Researcher: Our target is Group-specific protein from the Bacillus cereus group. What surface does the minibinder cover?

Target: MLYKNLNWTLQRSIRMCVRRTMVTLLNNADYRFLEEGVSIVTDSFVCQVVADMMEERSFQGWSQFDFEIDDVEMKELIQKIEHSMRKRNSTLKQRNYYRRLLIDLRLNEDIPTDYLYMKKRLREMQAVKKELKRKEMEKKPATFTEIQKLKKM

Starting binder: NKDIIRELDEIERKVAKGKPVSKKRIDRFKKRVDKHGSNKFWKWVFKILILFLKPYAKNGANSKRMIRILKKLKKALRKYFPQ

Modeller: A stretch of helices and an adjoining loop, mixing nonpolar and acidic side chains. All structures and outcomes here are computed, with no experimental check. Each design is compared with the template, the best binder so far.

Researcher: The starting binder has no reliable pose, so no contacts can be assigned. Does p.Lys40Trp+p.Lys47Tyr+p.Lys75Asn hurt or help predicted binding?

Modeller: It hurts. The pose remains uncertain, leaving no structural explanation.

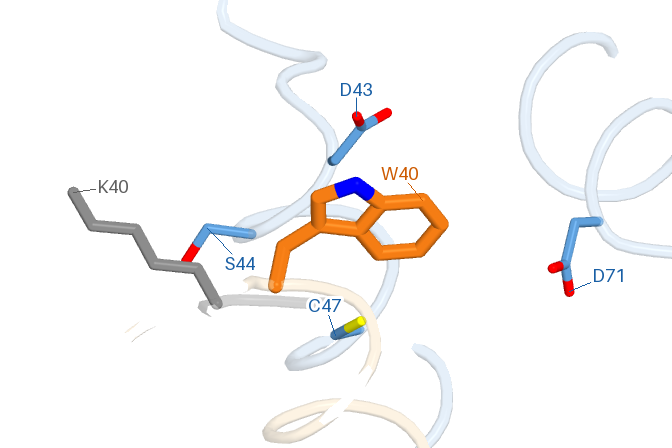
p.Lys40Trp near target Asp43, Cys47 and Asp71, with the old binder overlaid on the new pose, the old side chain gray, the new orange and target residues blue. The close-ups each come from a single predicted structure, whose polar contacts are dashed; the description keeps to bonds found in a majority of the models.

Researcher: Any predicted penalty from p.Ala76Ser, in that unplaced binder's fourth helix?

Modeller: None, and no bonus. Serine rests against target Gln60, but the template stays.

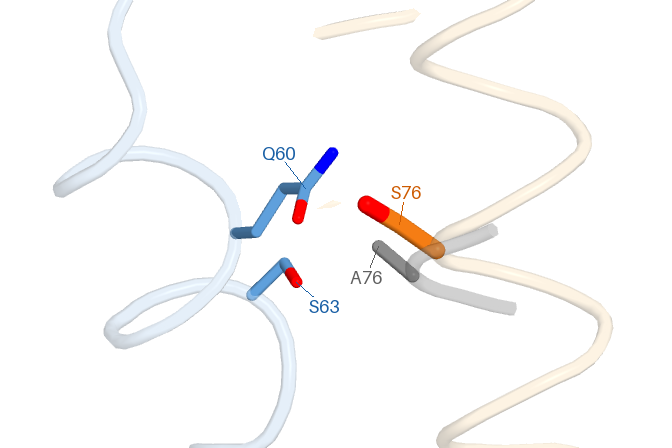
p.Ala76Ser with target Gln60 and Ser63.

Researcher: Trp44, in the third helix, also lacks assignable contacts. Does p.Trp44Phe help or hurt?

Modeller: It helps predicted binding and becomes the template. Phenylalanine settles against target Val50, Ile69, Asp70, Asp71 and Met74. A smaller, wholly nonpolar ring probably fits this largely greasy patch better.

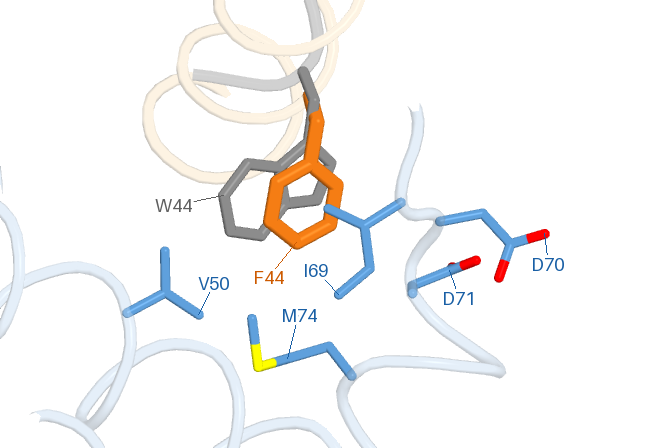
p.Trp44Phe with target Val50, Ile69 and Met74.

Researcher: Pro82, near the binder's C-terminus, makes no lasting contact. Say what p.Pro82Asn does.

Modeller: It helps in the prediction and is kept. Asparagine makes no lasting contact either. Elsewhere, binder Ala76 meets target Phe59 while some backbone hydrogen bonds disappear, so any cause seems indirect.

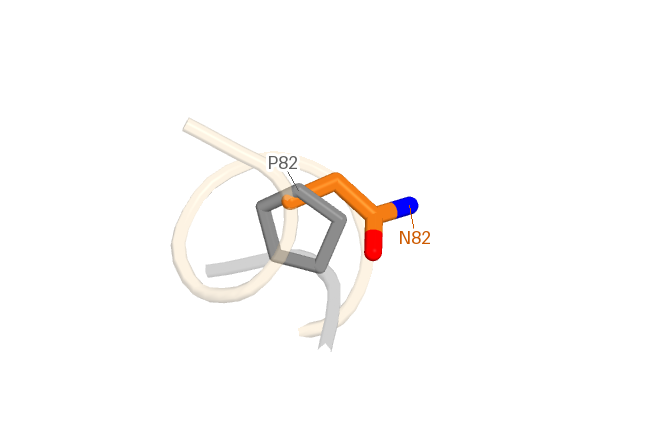
p.Pro82Asn, with the old binder overlaid on the new pose and no target residue close enough to draw.

Researcher: Ala76 now touches target Phe59, and its backbone hydrogen-bonds to Gln60 and Gln64. Any penalty from p.Ala76Lys?

Modeller: Yes, a predicted penalty. Lysine bonds to the target backbone at Met54 and Glu56, but binder Arg65 loses its salt bridge to target Glu55. Accommodating the long side chain may disturb neighboring contacts.

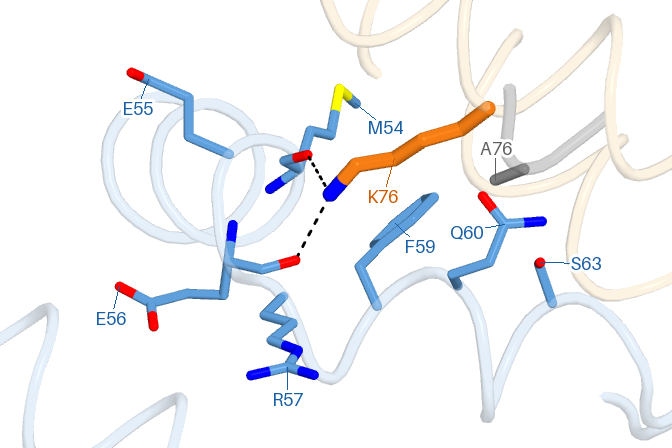
p.Ala76Lys with target Met54, Glu56, Phe59 and Gln60.

Researcher: Does p.Phe41Leu+p.Phe44Tyr+p.Arg68Glu help or hurt? Phe41 touches target Phe59, Trp62, Phe67 and Ile69, Phe44 occupies its patch, and Arg68 pairs with target Glu55.

Modeller: It hurts predicted binding badly, and no dependable pose survives. Lost aromatic packing, a buried hydroxyl or repulsion from target Glu55 could each contribute.

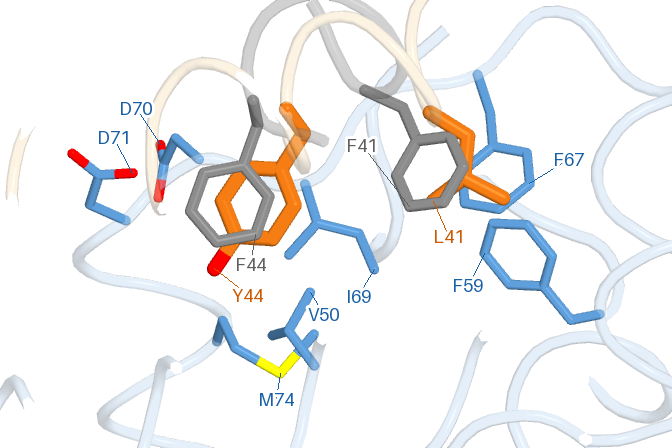
p.Phe41Leu+p.Phe44Tyr with target Val50, Phe59, Phe67 and Ile69.

Researcher: Say how p.Phe41Val+p.Lys72Gln+p.Gln83Tyr fares. Besides Phe41's aromatic contacts, Lys72 touches target Glu55 and Gln60, and Gln83 hydrogen-bonds to target Gln64.

Modeller: Predicted binding barely changes, so the template stays. Val41 keeps only target Phe67, adding a backbone hydrogen bond, Gln72 bonds to target Gln60, and Tyr83 has no steady partner. Gains and losses may cancel.

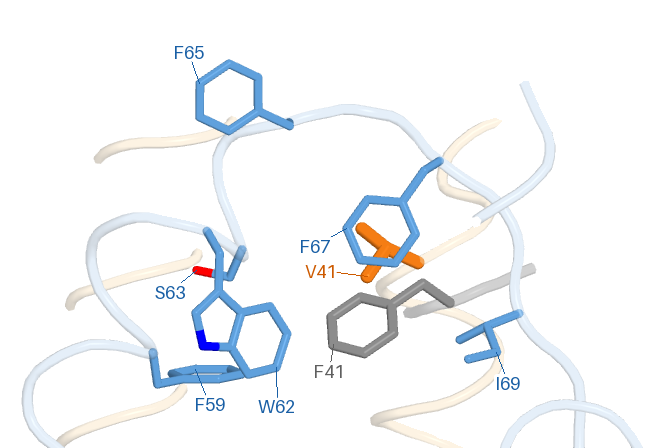
p.Phe41Val with target Phe59, Trp62 and Phe67.

Researcher: Val45, in the third helix, lies against target Met54. Any penalty from p.Val45Phe?

Modeller: Yes, in the prediction. The ring reaches target Val50, Met54 and Phe59, but binder Phe52 loses target Cys47 and binder Asn39 loses its bond to target Asp66. Crowding beside binder Phe41 is plausible.

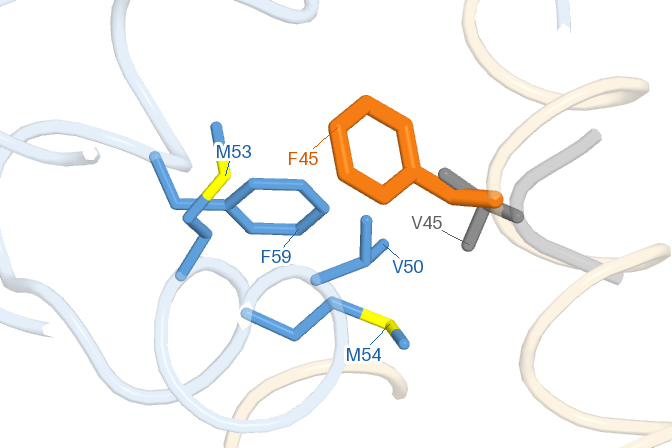
p.Val45Phe with target Val50, Met54 and Phe59.

Researcher: Does p.Phe41Leu alone help or hurt, replacing the ring that touches target Phe59, Trp62, Phe67 and Ile69?

Modeller: It hurts greatly, and the predicted pose dissolves. Leucine may underfill this template's interface, although the tolerated valine design shows that size cannot explain everything.

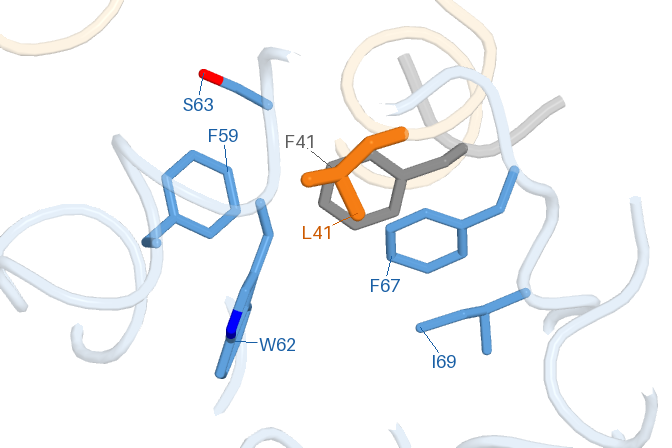
p.Phe41Leu with target Phe59, Trp62, Phe67 and Ile69.

Researcher: Phe44 sits against target Val50, Asp70, Asp71 and Met74. Say whether p.Phe44Lys hurts or helps.

Modeller: It severely hurts predicted binding, leaving no reliable pose. Despite the nearby aspartates, this patch apparently needs nonpolar bulk more than a positive charge.

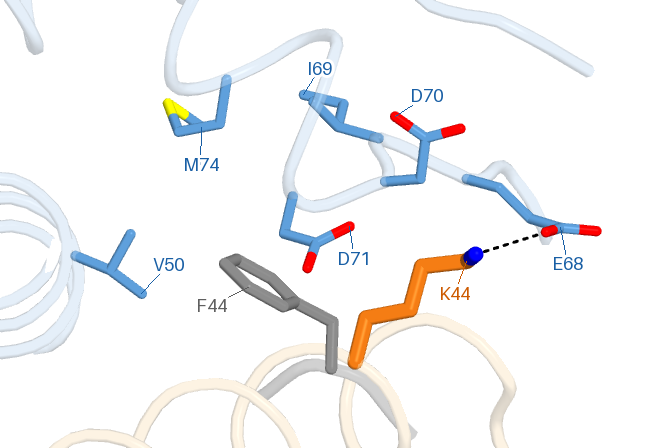
p.Phe44Lys with target Val50, Asp70, Asp71 and Met74.

Researcher: Any penalty from p.Phe44His, in that same patch?

Modeller: A large predicted one, again without a settled pose. Histidine keeps a ring but is smaller and polar, suggesting that aromaticity alone is insufficient.

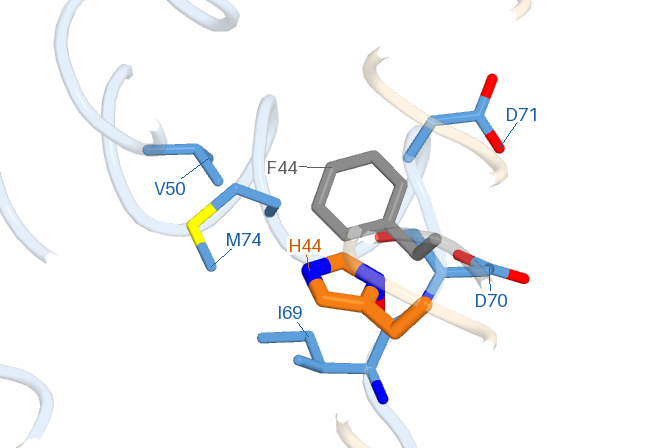
p.Phe44His with target Val50, Ile69 and Met74.

Researcher: Does p.Lys40Gln+p.Leu51Lys+p.Leu73Phe help or hurt? Lys40 pairs with target Glu68, Leu51 grazes target Cys47, and Leu73 touches target Met54 and Phe59.

Modeller: It helps predicted binding and becomes the template, with a shifted pose. Gln40's backbone bonds to target Asp66, Lys51 forms salt bridges with target Asp43 and Asp71, and Phe73 covers target Ala51 and Met54. Lysine suits that acidic pair, but the credit cannot be divided.

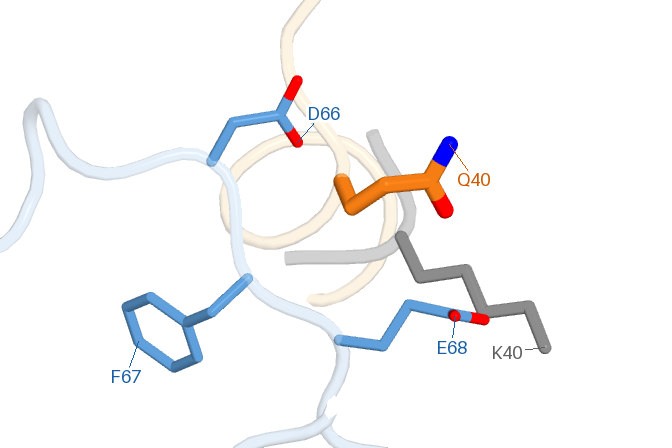
p.Lys40Gln with target Asp66, Phe67 and Glu68.

Researcher: Say what p.Pro55Ile+p.Ile69Thr+p.Lys74Ile does. Of these, only Ile69 has a steady contact, with target Ala51.

Modeller: It helps in the prediction, and all three carry forward. Ile55 meets target Asp43, Thr69 meets target Gln48, and Ile74 has no steady partner. Removing proline may steady the third helix, though no design tests that alone.

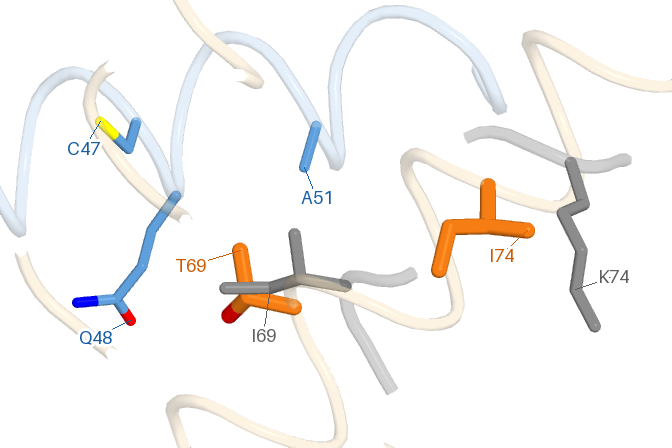
p.Ile69Thr+p.Lys74Ile with target Cys47, Gln48 and Ala51.

Researcher: Any penalty from p.Phe41Trp+p.Phe73Gln? Phe41 touches target Phe59, Trp62, Ser63 and Phe67, while Phe73 covers target Val50, Ala51 and Met54.

Modeller: Yes, a heavy predicted penalty. Trp41 reaches target Ile69 and Met74 but loses the backbone bond to Phe67, and Gln73 keeps only target Ala51. Excess bulk, lost nonpolar cover or both could be responsible.

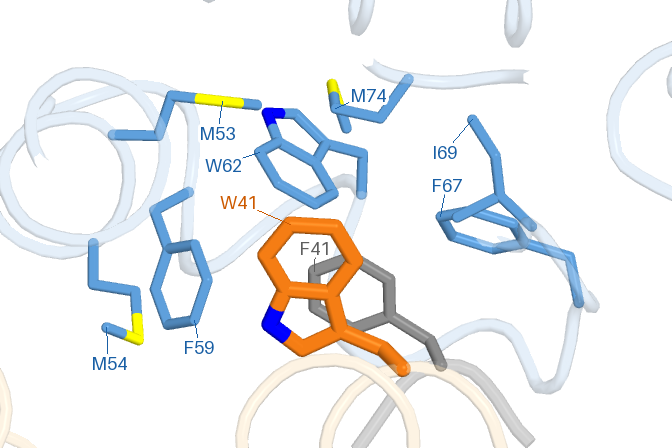
p.Phe41Trp with target Phe59, Trp62, Phe67 and Met74.

Researcher: Lys72 forms salt bridges with target Asp52 and Glu55. Does p.Lys72Ala help or hurt?

Modeller: It hurts predicted binding. Alanine merely brushes target Glu55, so the lost charge pairing probably matters, although glutamine was tolerated among other substitutions in an earlier template.

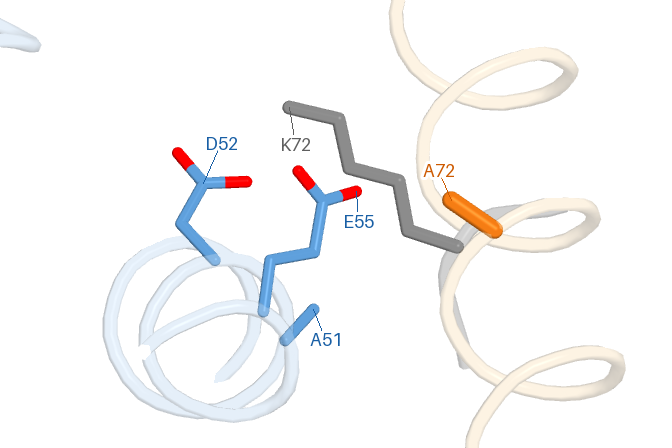
p.Lys72Ala with target Asp52 and Glu55.

Researcher: Say how p.Phe41Leu+p.Val45Phe fares, with Phe41 against the target's aromatic cluster and Val45 on target Met54.

Modeller: It helps predicted binding and becomes the template. Leu41 retains target Trp62, Ser63 and Phe67, including the backbone bond, while Phe45 spans target Val50, Met54, Phe59 and Trp62. Each substitution hurt alone, so leucine may make room for a ring one helical turn away, which takes over target Phe59. The template has also changed since those designs, which could contribute.

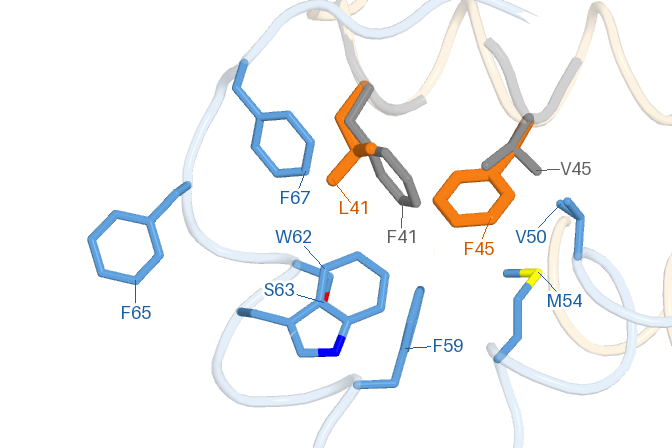
p.Phe41Leu+p.Val45Phe with target Met54, Phe59, Trp62 and Phe67.

Researcher: Any penalty from p.Ile5Phe+p.Asn39His+p.Arg65Gln? Ile5 has no steady contact, Asn39 touches target Asp66, and Arg65 skims target Leu25, Ala29 and Gln48.

Modeller: A large one is predicted. Neither Phe5 nor His39 holds a contact, and Gln65 only grazes target Gln48. Binder Gln40 and Leu41 lose their backbone bonds to target Asp66 and Phe67, suggesting a loosened grip on the loop, with no single substitution clearly responsible.

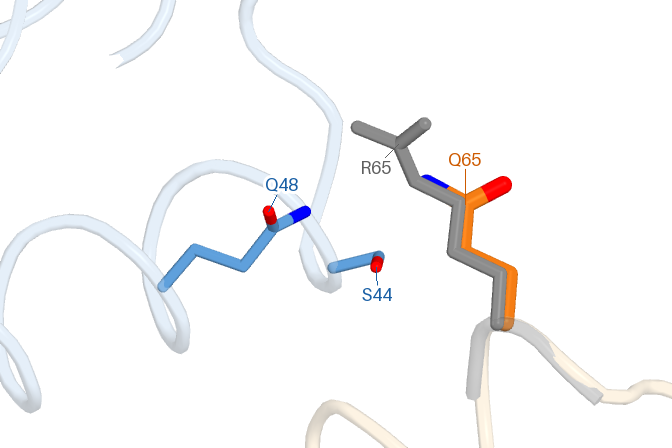
p.Arg65Gln with target Ser44 and Gln48, the old binder overlaid on the new pose.

Researcher: Does p.Lys47Asn+p.Ile55Tyr help or hurt? Lys47 has no steady partner, and Ile55 rests on target Asp43 and Ser44.

Modeller: It hurts in the prediction. Asn47 finds no partner, and Tyr55 only skims target Asp43, Ser44 and Cys47. The ring may fit poorly, though losing positive charge near an acidic surface could also matter.

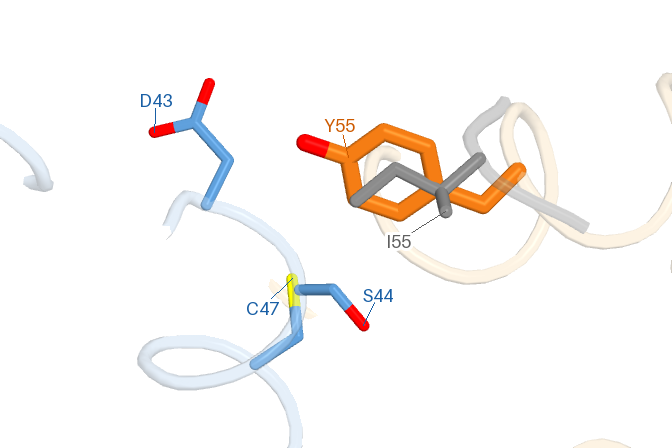
p.Ile55Tyr with target Asp43, Ser44 and Cys47.

Researcher: Which design is best overall?

Modeller: The template completed by p.Phe41Leu+p.Val45Phe. It has a confidently modelled interface and is predicted to bind far better than the start.

Its sequence is: NKDIIRELDEIERKVAKGKPVSKKRIDRFKKRVDKHGSNQLWKFFFKILIKFLKIYAKNGANSKRMIRTLKKFIKALRKYFNQ

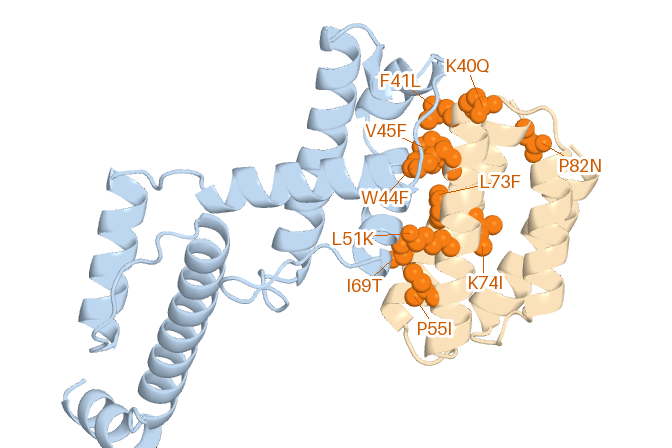
The final complex, with the target pale blue, the binder pale orange and side chains that differ from the start as orange spheres.

Researcher: What does this target want from a binder?

Modeller: The predictions favor a nonpolar core from the binder's third and fourth helices. Phe44 suits target Val50, Ile69 and Met74, while Leu41 and Phe45 together cover the target's aromatic cluster. Binder Trp42, Phe73, Ala76 and Leu77 surround target Met54.

At the edges, they favor lysines at binder positions 51 and 72, facing target Asp43, Asp71 and Glu55, and backbone hydrogen bonds from positions 40 and 41 to the target loop. Isoleucine at 55 belongs to the favored set, though it is never tested alone.

They disfavor tryptophan or polar side chains at binder position 44, lysine at 76 and alanine at 72. Positions 41 and 45 are best chosen together, since changing either alone can weaken predicted binding.